# A nanobody on the helix and strands of a protein kinase domain

The surface this nanobody covers consists of a helix, the loop that follows it and neighbouring strands. It belongs to a protein kinase domain-containing protein from jawed vertebrates (Gnathostomata).

Target sequence: INLVVRQSLPNIYDGYMHGQFAIVKQCREKTTGLEFAAKFIKKRQSMASSRGVRREEIEREVNILQQIQHPNIVMLHDVYENRTDVVLILELVSGGELFDFLAQKESLSEEEATQFIKQILEGVNYLHARKIAHFDLKPENIMLLDKNTPLPRIKLIDFGLAHKIEAGAEFKNIFGTPEFVGKIIIYKLE

Starting nanobody: DVQLVESGGGLVQPGGSLRLSCAASGFTISDYNMGWFRQAPGKEREFIGAIARVFGTKYYAVSEKGRFTISRDNSKNTLYLQMNSLRPEDTAVYYCAARRRSGPLLERPEKYDYWGQGTLVTVSS

Residues are numbered sequentially along each chain, not by an antibody scheme. All structures, and all verdicts on whether binding rises, falls or holds, are computed rather than measured.

At the start, the binder's CDR2 loop sets Phe55 and Tyr59 against the target helix, while its Arg53 and Val54 meet a strand. The CDR3 loop runs past target His77, Met75 and Gln66. Each trial makes one mutation in the incumbent, the best binder design so far.

## CDR3 between the strand and the helix

Q: Does p.Gly103Thr make the nanobody a weaker binder in the predictions?

A: Yes, predicted binding is weaker. Binder Gly103 only grazes target Gln66, Leu76, His77 and Asp78. The threonine variant cannot be placed reliably, so its contacts offer no explanation, though a branched side chain may crowd this spot. The starting design remains the incumbent.

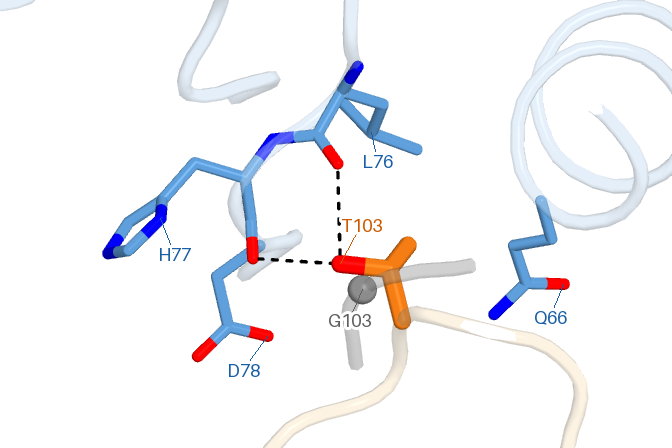
Binder mutation p.Gly103Thr is shown with the old residue in gray, the new side chain in orange and target Gln66, Leu76, His77 and Asp78 in blue. In every panel, a dashed line is a polar contact in that particular model; some don't hold up in repeat predictions, and the text doesn't count them.

Q: In your view, is p.Arg101Lys predicted to make the binder stick better?

A: No, computed binding stays roughly where it was. Binder Arg101 rests against target His77. Lysine keeps that contact, hydrogen-bonds to the histidine, touches target Asp78 and forms a salt bridge with target Glu29. These additions bring no clear benefit, perhaps because polar partners must give up water to pair. Arginine stays.

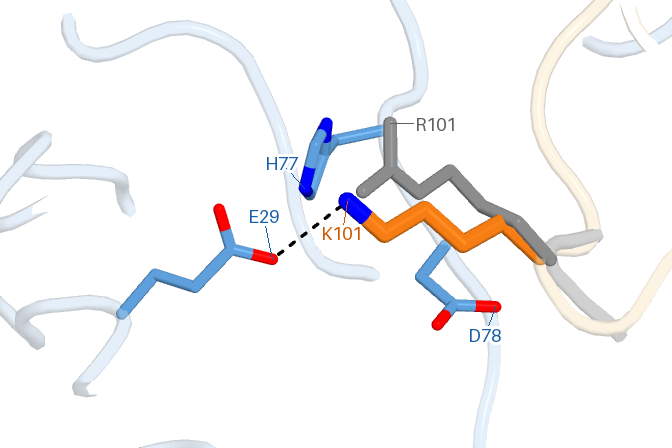
Binder mutation p.Arg101Lys appears beside target Glu29, His77 and Asp78.

Q: Imagine a binder that differs from the incumbent only by p.Leu105Gly. How would its predicted affinity compare?

A: Predicted affinity is higher. Binder Leu105 leans on target Gln69 and shares a backbone hydrogen bond with target Gln66. Glycine merely brushes Gln66, but binder Arg108 now hydrogen-bonds to Gln69. Removing the leucine may give the loop the room or flexibility to settle differently. This design becomes the incumbent, and Gly105 is carried forward.

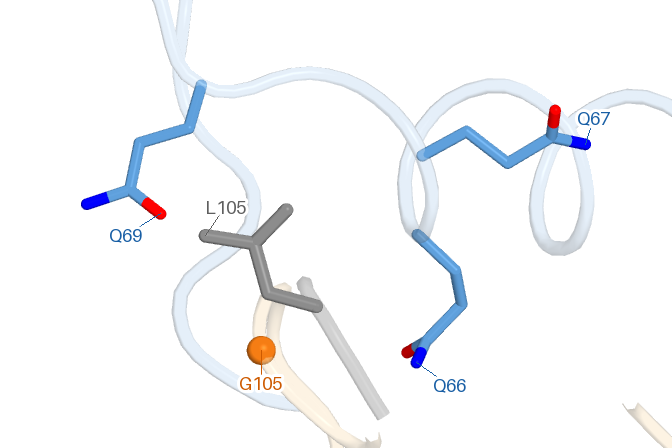
Binder mutation p.Leu105Gly is drawn with target Gln66, Gln67 and Gln69.

Q: With Gly105 in place, does p.Gly103Thr weaken modelled binding?

A: Yes, modelled binding is weaker. Binder Gly103 lightly touches target Gln66, Leu76 and His77. Threonine presses against His77, while the bond from binder Arg108 to target Gln69 disappears. A side chain here plausibly shifts the loop, so that a local contact comes at a cost elsewhere. Gly103 is retained.

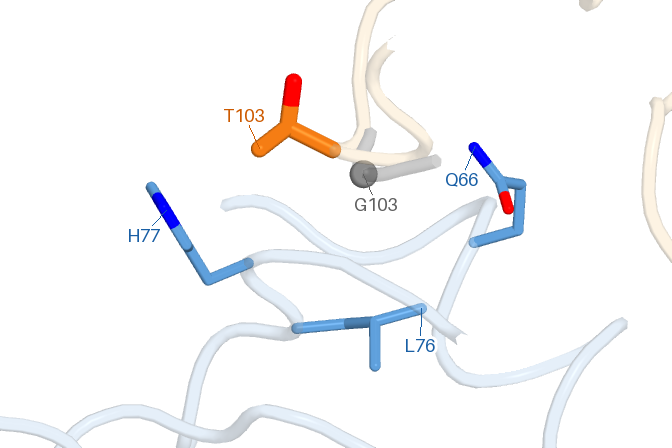
Binder mutation p.Gly103Thr appears with target Gln66, Leu76 and His77.

## The helix face and the adjoining strand

Q: Would you expect p.Phe55Lys to make the binder stick better?

A: No, it makes predicted binding far worse. Binder Phe55 nestles among target Arg55, Ile58, Glu59 and Val62 of the helix and Val86 of a strand. The lysine variant has no dependable bound structure. The isoleucine and valines form a greasy patch, which probably suits an aromatic ring much better than a charge. Phe55 stays.

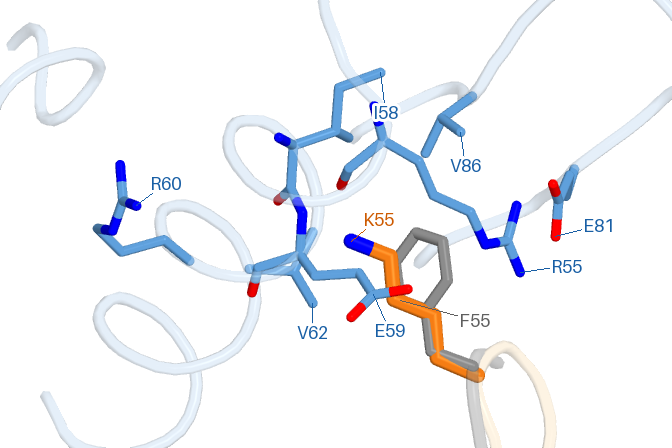
The p.Phe55Lys variant is laid onto the earlier design's pose, with target Arg55, Ile58, Glu59, Val62 and Val86 among the residues drawn.

Q: Suppose the only change is p.Ser102Glu. How does computed affinity compare?

A: Computed affinity is much lower. Binder Ser102 lies against target Val79 and hydrogen-bonds through its backbone to target Asp78. No trustworthy arrangement emerges for the variant, but glutamate is longer and would bring a negative charge near Asp78, so crowding and repulsion are both plausible. The mutation is dropped.

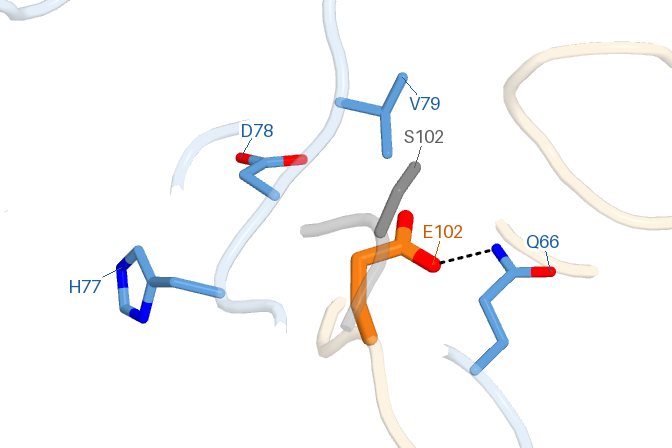
Binder mutation p.Ser102Glu is shown near target Gln66, His77, Asp78 and Val79.

## The helix and the loop beyond it

Q: Is p.Pro104Gln predicted to make this a weaker binder?

A: Yes, it is predicted to be weaker. Binder Pro104 fits against target Gln66, Ile68, Met75 and Leu76. Glutamine keeps Met75, reaches target Gln69 and makes a backbone hydrogen bond with Leu76, but no longer packs against Gln66 or Ile68. Binder Gly103 and Gly105 gain backbone bonds to target His77 and Gln66, respectively, which apparently do not make up for proline's fit. Pro104 stays.

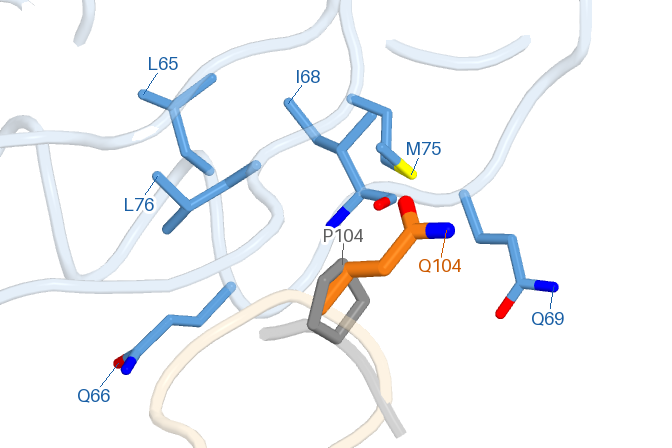
Binder mutation p.Pro104Gln is drawn with target Leu65, Gln66, Ile68, Gln69, Met75 and Leu76.

Q: What is your view of p.Pro104Leu: does it improve modelled binding?

A: No, modelled binding becomes far worse. Leucine is hydrophobic, like proline's target neighbours Ile68, Met75 and Leu76, yet the variant cannot be positioned with confidence. Matching the chemistry seems insufficient when size and backbone shape change too. The incumbent stands.

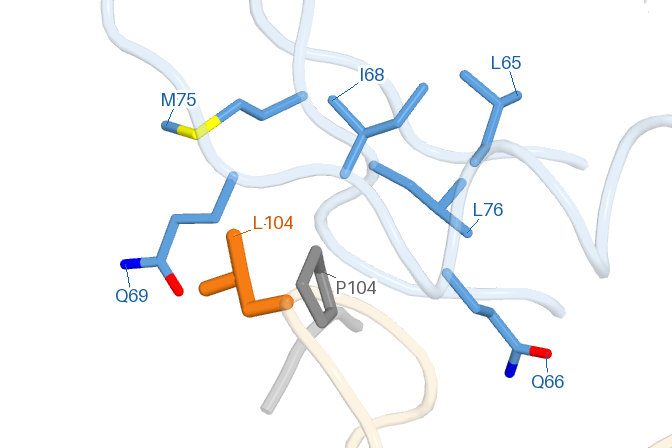
Binder mutation p.Pro104Leu appears with target Leu65, Gln66, Ile68, Gln69, Met75 and Leu76.

Q: Picture the incumbent with p.Gly103Leu alone. Where does its predicted affinity lie?

A: Predicted affinity is far lower. Binder Gly103 skims target Gln66, Leu76 and His77, and the leucine variant yields no reliable complex. Together with the threonine trials, this suggests that the loop needs glycine's small size or backbone freedom here. Sparse contacts need not mean spare room, and Gly103 is kept.

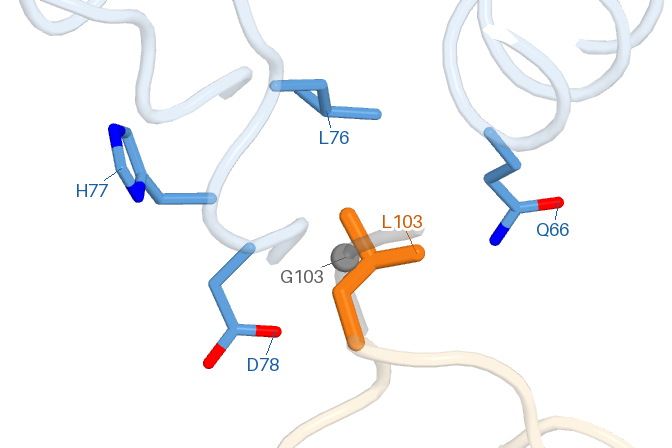
Binder mutation p.Gly103Leu is shown beside target Gln66, Leu76, His77 and Asp78.

Q: Does p.Phe55Asn weaken computed binding?

A: Yes, computed binding is much weaker. How this variant sits is uncertain, but a short amide is unlikely to cover target Ile58, Val62 and Val86 as the ring does. Since neutral asparagine and charged lysine both fare badly, lost hydrophobic packing is the likelier shared cause. Binder Phe55 remains.

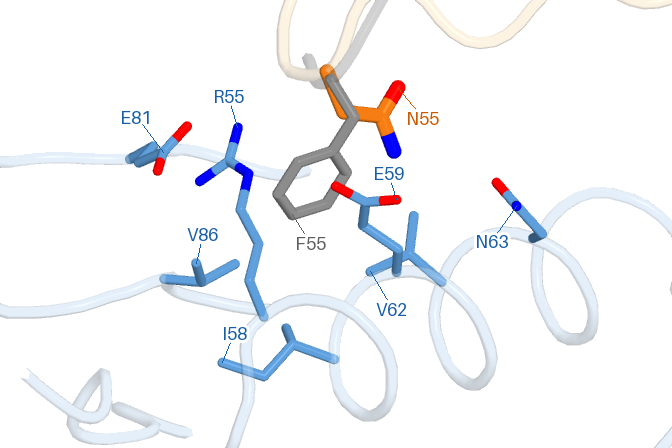
The p.Phe55Asn variant is laid onto the earlier design's pose, in a view including target Arg55, Ile58, Glu59, Val62 and Val86.

Q: Do you expect p.Pro104Ser to help the binder stick?

A: No, predicted binding is about the same. Serine trades proline's packing for hydrogen bonds to the backbone of target Leu65, Ile68 and Leu76. Binder Gly105 and Leu106 gain backbone bonds with target Gln66, while binder Tyr59 loses its bond to target Asn63 and meets target Gln67. A small polar residue seems to offer another way to fill this niche, but the incumbent keeps proline.

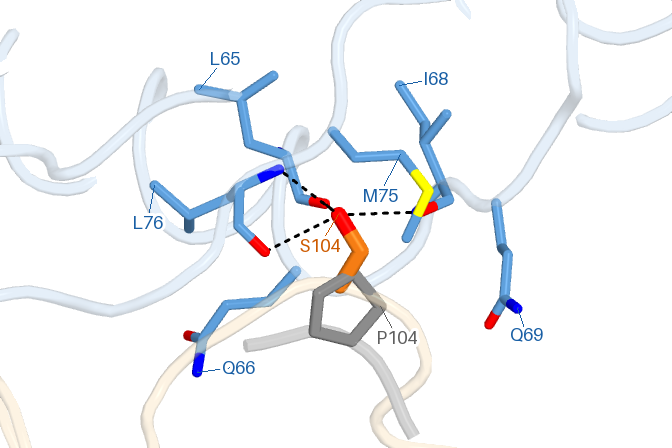
Binder mutation p.Pro104Ser is drawn among target Leu65, Gln66, Ile68, Gln69, Met75 and Leu76.

Q: Imagine a version that differs only by p.Pro104Ile. How would its modelled affinity compare?

A: Modelled affinity is lower. Isoleucine touches target Gln66, Gln69 and Met75 and forms a backbone bond with target Leu76, but lacks proline's contact with target Ile68. Its branched bulk may keep it from seating as well, despite new hydrogen bonds elsewhere, including binder Thr57 to target Glu59. It is not adopted.

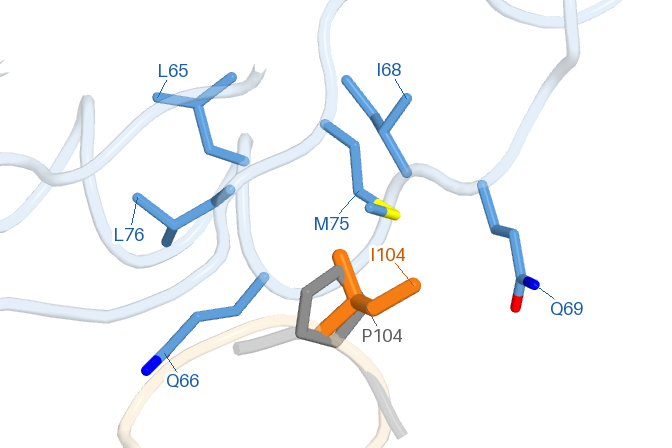
Binder mutation p.Pro104Ile appears beside target Leu65, Gln66, Ile68, Gln69, Met75 and Leu76.

Q: Does p.Pro104Met give a weaker binder in the predictions?

A: Yes, predicted binding weakens. Like glutamine, methionine lies against target Gln69 and Met75, bonds through its backbone to target Leu76 and gives up target Ile68. Binder Arg101 also loses a hydrogen bond to target His77. Long side chains appear to fit poorly here, whether polar or greasy. Proline stays.

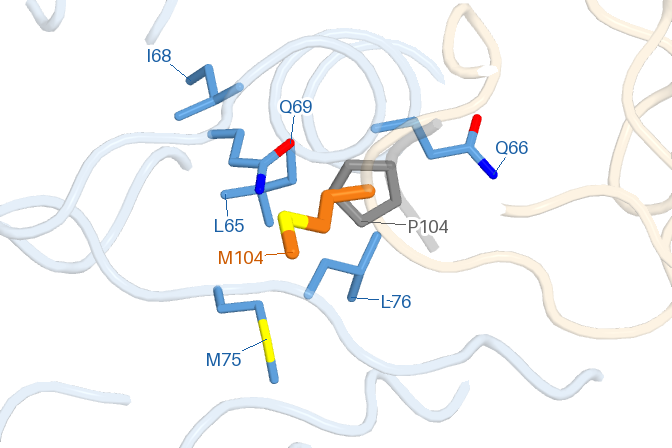
Binder mutation p.Pro104Met is shown with target Leu65, Gln66, Ile68, Gln69, Met75 and Leu76.

Q: Would you say p.Leu106Trp improves computed binding?

A: No, computed binding is roughly unchanged. Binder Leu106 hardly reaches target Gln66, whereas tryptophan lies against it and hydrogen-bonds to its backbone. However, binder Phe55 loses target Val86, binder Tyr59 loses its bond to target Asn63, and binder Pro104 slips off Gln66. Gains and losses seem to cancel, and Leu106 is kept.

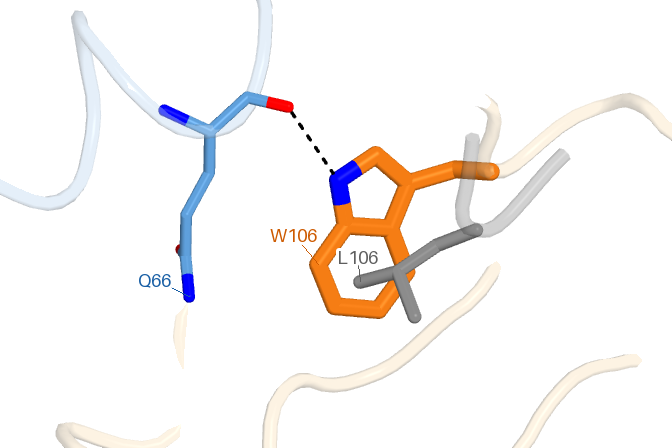
Binder mutation p.Leu106Trp is drawn next to target Gln66.

Q: If p.Pro104Thr is the sole difference from the incumbent, how does predicted affinity compare?

A: Predicted affinity is lower. Threonine still meets target Gln66 and Ile68 and makes a backbone bond with target Leu76. It has neither proline's packing against target Met75 nor serine's side-chain bonds to the target backbone. Its extra methyl group may prevent the fit that serine finds. The incumbent is unchanged.

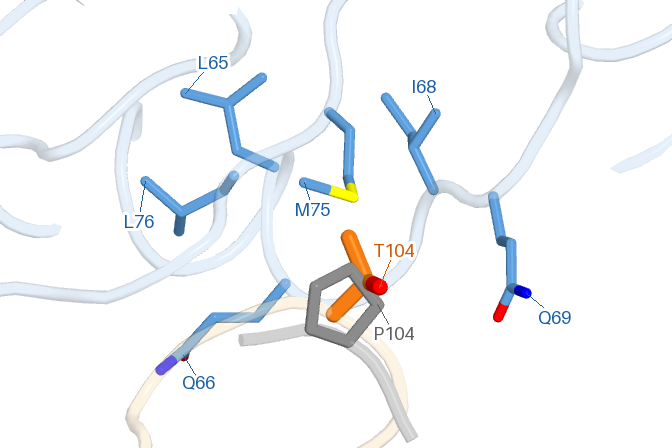
Binder mutation p.Pro104Thr appears among target Leu65, Gln66, Ile68, Gln69, Met75 and Leu76.

Q: Is modelled binding weaker with p.Gly105Asp?

A: Yes, modelled binding is weaker. Like glycine, aspartate makes only glancing contact with target Gln66, and it also brushes target Gln69. Binder Pro104 loses target Ile68, and binder Arg108 loses its bond to Gln69. That bond is absent with leucine at 105 too, suggesting that either side chain disturbs the loop arrangement glycine allows. Gly105 stays.

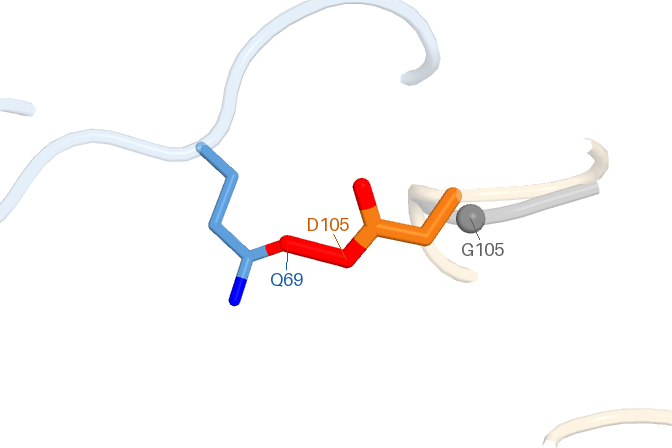
Binder mutation p.Gly105Asp is shown near target Gln69.

## CDR2 along the middle of the helix

Q: In your view, is p.Thr57His predicted to make the binder stick better?

A: Yes, it improves predicted binding. Binder Thr57 has no consistent contact with the target. Histidine lies against target Glu59 and Asn63 and hydrogen-bonds to the Glu59 backbone, while binder Tyr59 gains packing against target Gln66 and Gln67. The polar ring probably spans a gap that threonine leaves open. This design becomes the incumbent.

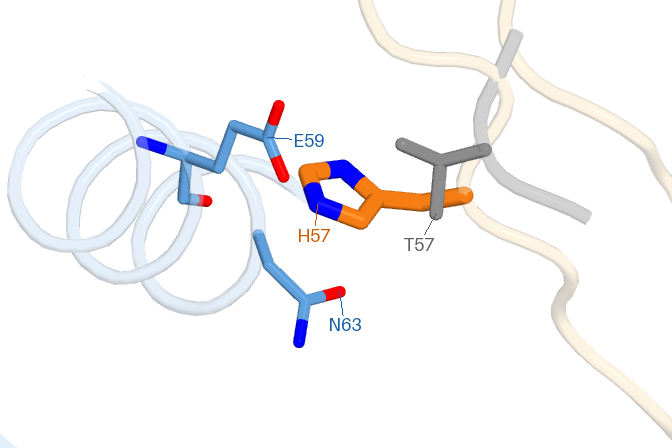
Binder mutation p.Thr57His is drawn with target Glu59 and Asn63.

## The whole interface

The best design overall carries p.Thr57His/p.Leu105Gly. It is predicted to bind far better than the starting nanobody, and its interface is modelled with moderate confidence.

Final nanobody: DVQLVESGGGLVQPGGSLRLSCAASGFTISDYNMGWFRQAPGKEREFIGAIARVFGHKYYAVSEKGRFTISRDNSKNTLYLQMNSLRPEDTAVYYCAARRRSGPGLERPEKYDYWGQGTLVTVSS

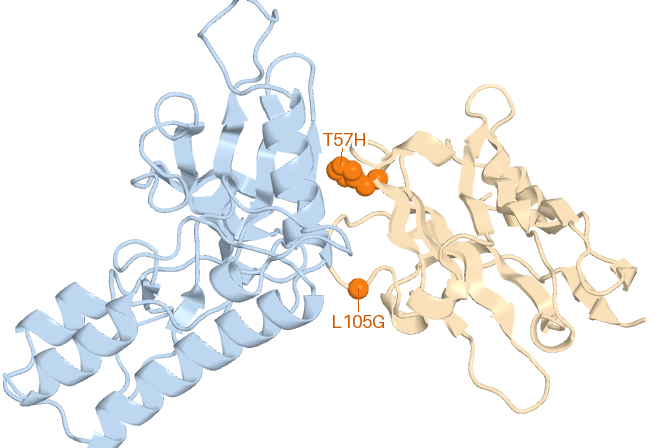
The whole final complex shows the target in pale blue, the binder in pale orange and the side chains that differ from the start as orange spheres.

Along the target helix, the predictions favor a hydrophobic ring at binder position 55, covering target Ile58, Val62 and nearby Val86. At binder position 57 they favor histidine, which both packs and hydrogen-bonds. Binder Arg53, with its salt bridge to target Asp78, also belongs to the interface, as do binder Val54, Tyr59 and Arg108, though no trial varies them.

In the binder's CDR3, the predictions favor compact residues: serine at 102, glycine at 103 and 105, and proline or serine at 104. Arginine and lysine serve about equally at 101, as do leucine and tryptophan at 106. The choices to avoid, by these predictions, are lysine or asparagine at 55, glutamate at 102, added side chains at 103 or 105, and long or branched ones at 104.